# Mutating a minibinder against a Streptomyces MarR regulator

The target is a MarR family winged helix-turn-helix transcriptional regulator from Streptomyces. The site is mostly helical, with arginines lying beside stretches of leucine, alanine and other nonpolar residues.

Target sequence: MHRAQKRHLEPLALTPAQSRLLRIVAHCDTPPRMADLAARLDVVPRAVTTLVDALEAADAVRRVPDPANRRVVRIELTETGRTTLGALRSARRAAAEDILAPLTADQREVLGGLLATLVDDGPGRHR

Starting binder, 84 residues: SSRRRRREERERRMLRRLARRLLRIFGPRYPRVRDVLADYLADEDGEVDDLIDELFERADEDPEEREPYRLLFAMIEFFKALLQ

Here is the predicted structure of the unmutated complex.
Amino acid sequence: MHRAQKRHLEPLALTPAQSRLLRIVAHCDTPPRMADLAARLDVVPRAVTTLVDALEAADAVRRVPDPANRRVVRIELTETGRTTLGALRSARRAAAEDILAPLTADQREVLGGLLATLVDDGPGRHR
Amino acid sequence: SSRRRRREERERRMLRRLARRLLRIFGPRYPRVRDVLADYLADEDGEVDDLIDELFERADEDPEEREPYRLLFAMIEFFKALLQ
């Protein structure tokens, strides 16, 4: 069995569910509870525990006690978690540039103008 | 800060209009892309970055609709960058 081949995948290999959980934590004003994450992800509590365990093992989040009730566990974004999100967004931006690479700079400017026209409801209101 | 908030709201409205137009154009032929765009638009509090991330991730997971996922992801990301 060649399990070693799977371990050569890149350092940013988060699953889509893990990435979504990380994004939710980053956008919360207050570190969310496990139940809040389950509700927002629309998954059962065991699934949230699995995702949090993986992200904590990657040092992207950490479990912290609620200051008002130390029996409640909240999920906090770490500095590594912030760096990981930044890297994911940079990879996203680079991938979009690769897809657009066949277009010249002039063609990209034309595309930008066409997209702006497409969303502008002002003078072209008649349909 | 107040000016920054107004700019961010205008950007958000324009990106939702783009998503709505793309739904009209691609939705009839690509049912899974349609559902992703429709779900985003149904959520009045939806973040465009979450839409872009989902389109990007689904391009790797769905070989049947890979090309429209890739195209829409790139167009929305490109337009978002222009608005900043």

All structures and binding effects described here are predicted by computation, and none is measured. Each mutant is compared with the parent, the best design up to that point.

## 1. F78A

F78A ranks lower than the parent. In binder helix 4, F78 lies against target L100, R108, L111, G112 and L115. Alanine only grazes L100, and the binder shifts position, suggesting that the large ring helps seat it.

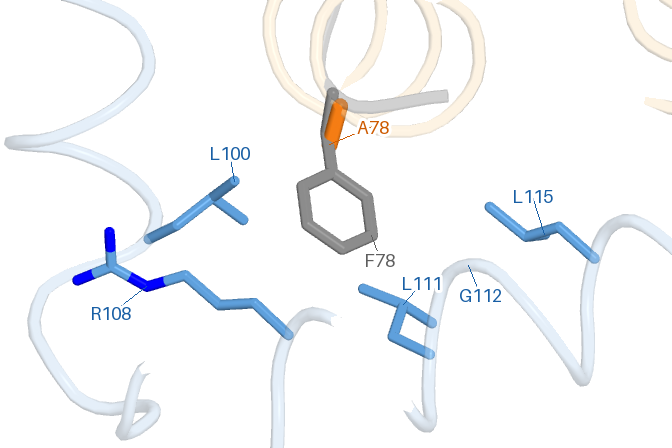
F78A with target L100, R108, L111, G112 and L115; close-ups show the old side chain gray, the new one orange and target residues blue. Each close-up shows one of several predicted models, with close polar atoms joined by dashes; only those that persist from model to model count as bonds in the text.

## 2. E57D + E77Y

E57D + E77Y ranks about level with the parent and is not kept. In binder helix 3, aspartate preserves position 57's contact with target P16. In helix 4, tyrosine gives up a salt bridge to target R92 but rests against R92, R93 and A96, which may compensate.

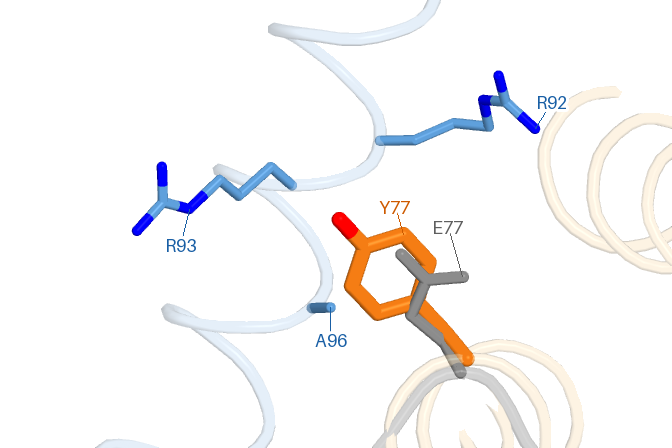
E77Y with target R92, R93 and A96.

## 3. E57D + A74D

With E57D + A74D, the design ranks far lower, and no reliable binding pose emerges. Since E57D is tolerated in mutant 2, suspicion falls on A74D. Binder A74 nestles against target A96, I99 and L100, where a charged group would probably lose water without finding a partner.

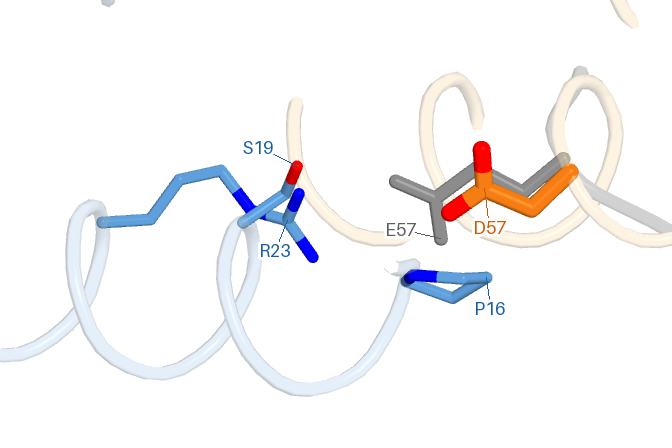
E57D laid onto the parent's pose, with target P16, S19 and R23.

## 4. F78Q

The F78Q mutant ranks lower. Glutamine still reaches target L100 and R108 and hydrogen bonds to the R108 backbone, but lets go of L111, G112 and L115. The polar bond apparently cannot replace the ring's nonpolar surface.

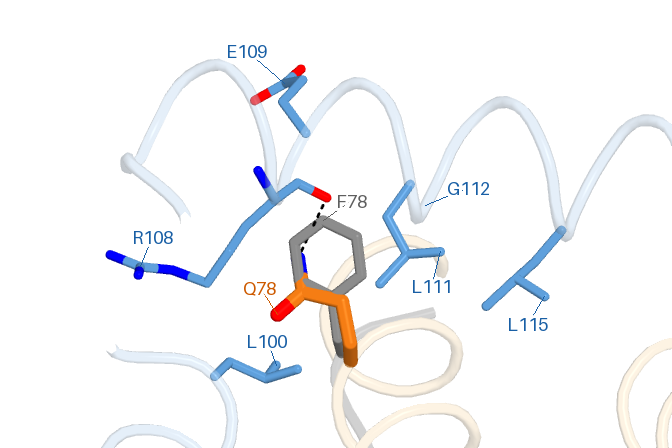
F78Q with target L100, R108, L111, G112 and L115.

## 5. M14L + A81E

M14L + A81E ranks higher and becomes the parent. In binder helix 1, leucine settles against target V119, which methionine only brushes. In helix 4, glutamate turns an idle position into a salt-bridge partner for target R89 and R93. Either mutation, or both, could be responsible.

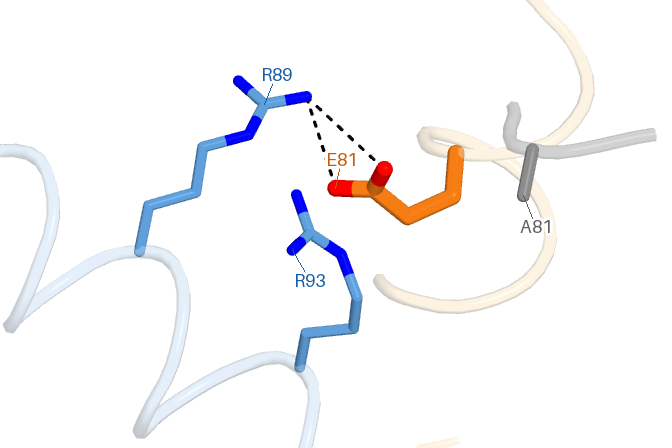
A81E with target R89 and R93.

## 6. F73M + Q84D

Together, F73M + Q84D rank lower. Methionine in binder helix 4 keeps target A95 and A96 but loses the phenylalanine's contacts with R92 and I99. At the binder's C terminus, aspartate drops glutamine's hydrogen bond to target R89. The two losses cannot be weighed separately.

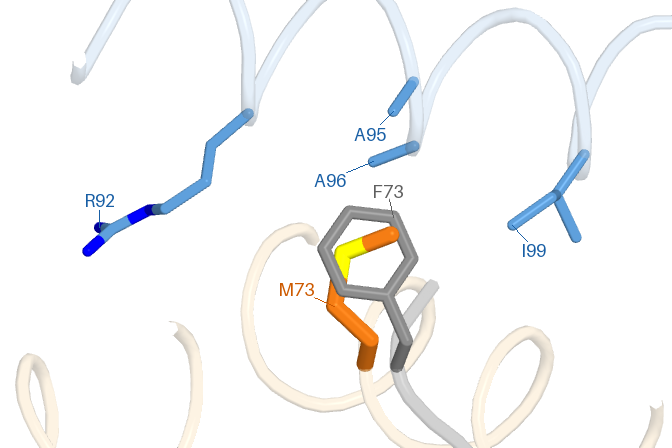
F73M with target R92, A95, A96 and I99.

## 7. I52Q

I52Q leaves the ranking essentially unchanged, so the parent stays. Both side chains lie against target R92 from binder helix 3, suggesting that this contact does not require a strictly nonpolar residue.

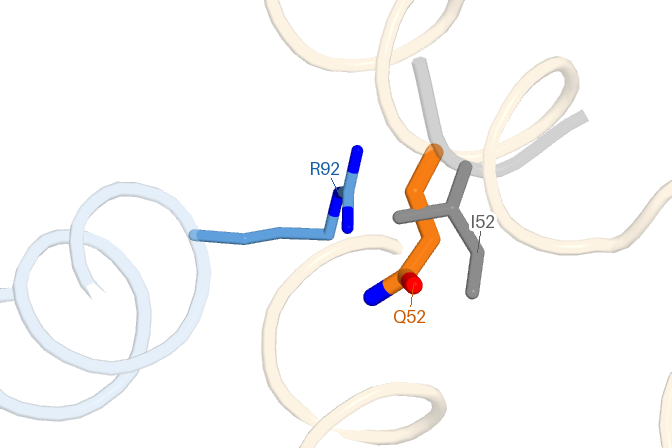
I52Q with target R92.

## 8. D45E + E57Y

D45E + E57Y ranks alongside the parent and is set aside. Binder loop position 45 has no lasting target contact with either acid, while tyrosine at 57 meets target P16 just as glutamate does.

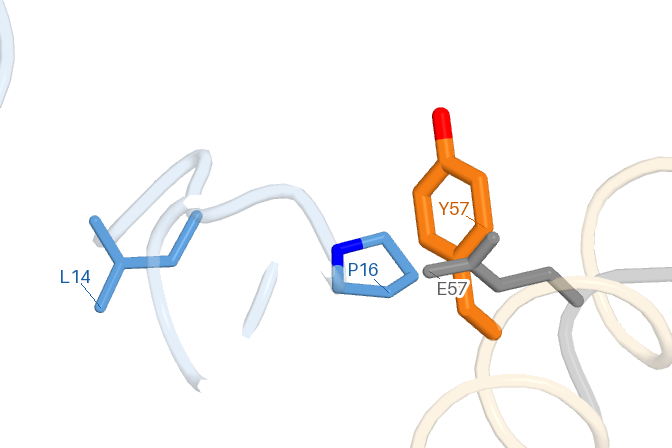
E57Y with target L14 and P16.

## 9. M75G + F79W

The pair M75G + F79W ranks lower. In binder helix 4, position 75 skims target L115 before and after, and tryptophan retains phenylalanine's contacts with L115, A116 and V119. These contacts do not explain the decline. Glycine may weaken the helix, or the bulkier ring may fit less well.

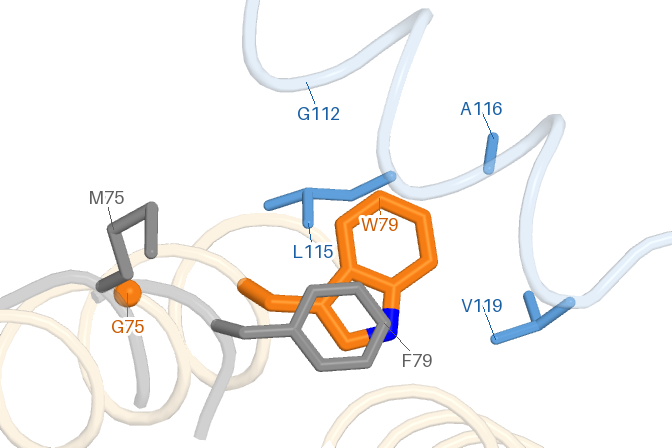
M75G + F79W with target G112, L115, A116 and V119.

## 10. G46A + E57Y + F78Y

G46A + E57Y + F78Y ranks higher, and all three mutations pass into the new parent. Alanine in the binder loop lightly touches target R20, and binder D43 gains a salt bridge to that arginine. Y57 keeps the contact with target P16.

Binder Y78 loses target G112 but holds L100, R108 and L111, adding a hydrogen bond to the R108 backbone. It thus pairs a ring with the kind of bond seen in F78Q. That is a plausible benefit, although no mutant isolates it.

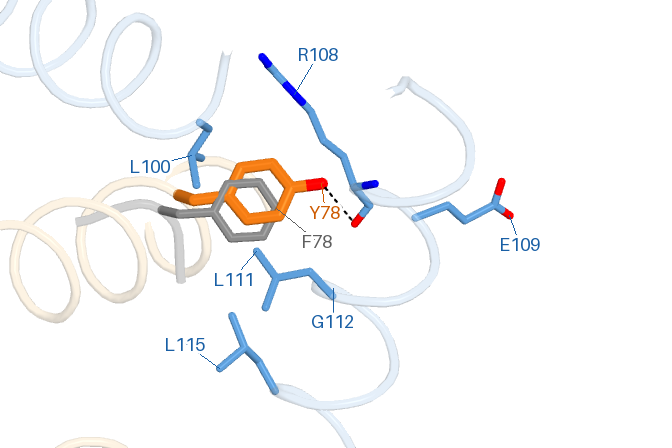
F78Y with target L100, R108, L111, G112 and L115.

## 11. D50A + E77D

D50A + E77D ranks below the parent. Alanine in binder helix 3 forfeits salt bridges to target R20 and R23, whereas aspartate at 77 keeps its bridge to R92 and adds R93. Removing the acid at 50 looks the likelier cost, though the mutations are not tested apart.

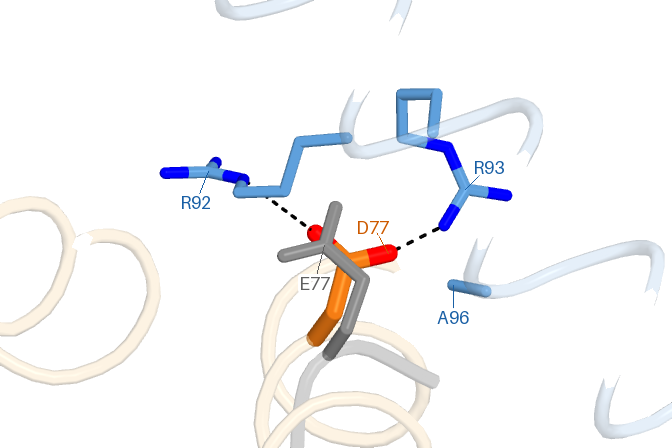
E77D with target R92, R93 and A96.

## 12. D60R

On its own, D60R ranks higher and is carried forward. The aspartate in binder helix 3 makes no sustained target contact. The longer arginine lies along target L12 and hydrogen bonds to its backbone. Nearby, binder F56 gains target L12 and L88, and binder D53 hydrogen bonds to target S19. The added reach appears to draw this helix into a closer fit.

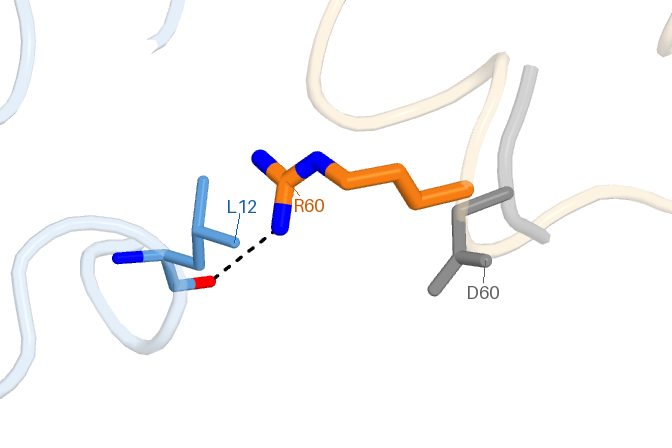
D60R with target L12.

## 13. I25Y + E54V

I25Y + E54V makes little difference to the ranking, and the parent stands. Tyrosine in binder helix 1 loses isoleucine's contact with target L118, while valine in helix 3 maintains glutamate's contact with P16. Either these changes matter little or their effects cancel.

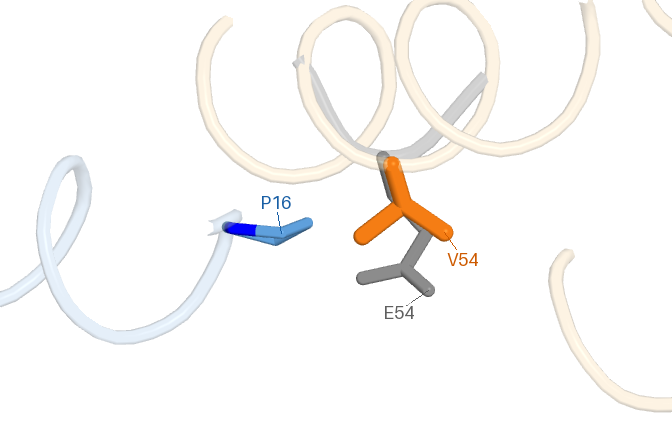
E54V with target P16.

## 14. I52Q

On the current parent, I52Q again ranks about the same and is not adopted. Glutamine now makes only glancing contact with target R92, so close packing from binder position 52 seems dispensable.

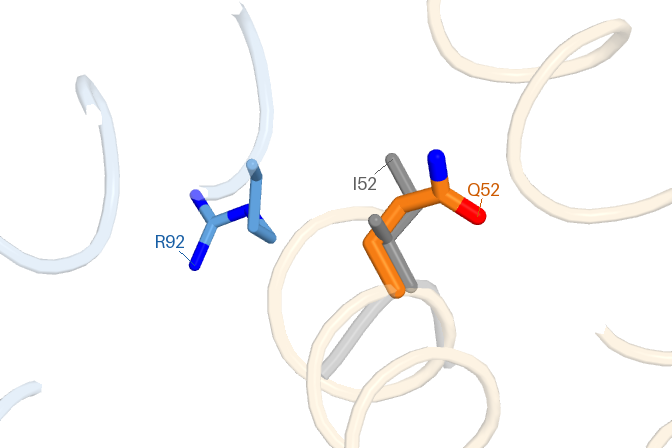
I52Q with target R92.

## 15. Y57D

Y57D ranks far lower. Aspartate keeps target P16 but loses T15. Along the same binder helix, D49 loses its packing on target R23, D50 its salt bridge to R23, and D53 its hydrogen bond to S19.

Yet acids at 57 rank about level with tyrosine or each other in mutants 2 and 8. The ring may have become important only as the surrounding interface changed, for instance with D60R.

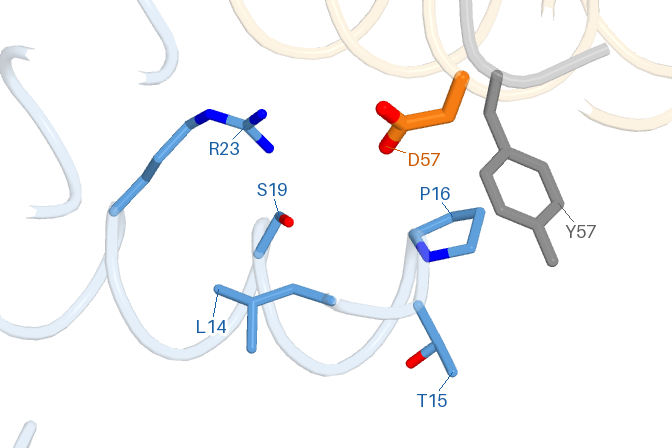
Y57D with target T15, P16, S19 and R23.

## 16. D45E

With D45E, the ranking holds steady and the parent is retained. The binder's loop aspartate grazes target R20, and glutamate grazes R20 and R40. Such peripheral contacts probably contribute little.

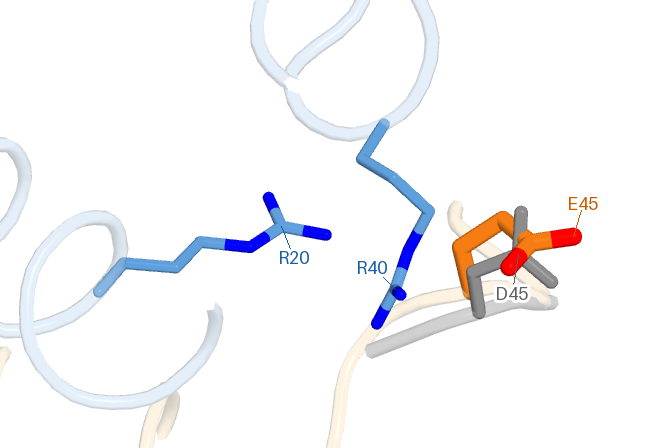
D45E with target R20 and R40.

## What this target wants from a binder

The best design is mutant 12, which carries M14L, G46A, E57Y, D60R, F78Y and A81E. It ranks far higher than the starting binder, and its interface is predicted with confidence.

Final sequence: SSRRRRREERERRLLRRLARRLLRIFGPRYPRVRDVLADYLADEDAEVDDLIDELFYRAREDPEEREPYRLLFAMIEYFKELLQ

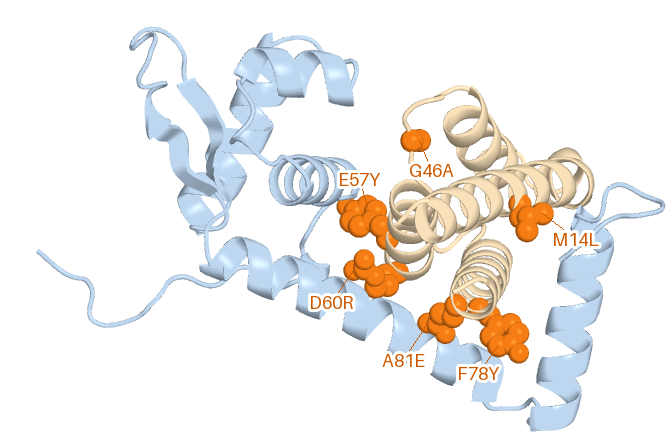
The final complex, with the target pale blue, the binder pale orange and side chains that differ from the start as orange spheres.

The predictions favor a nonpolar face on binder helix 4, against the target surface running from A95 to V119. Position 78 does best with an aromatic ring. Less directly, the results support a small, uncharged residue at 74 and phenylalanine at 73 and 79. From helix 1, binder L14 and L18 also cover target V119.

Beside this face, the modelled interface pairs binder acids D43, D49, D50, D53 and E77 with target R20, R23 and R92. In helix 3, binder F56 spans target L12 and the region around R92, while the predictions favor tyrosine at 57 against target T15 and P16, together with arginine at 60 reaching L12. Binder positions 45 and 52 tolerate the replacements tried.

The predictions argue against alanine or glutamine at binder position 78, and against aspartate at 57 in the final setting. Because they come from paired mutations, the warnings against a charge at 74, glycine at 75 and removal of the acid at 50 are more tentative.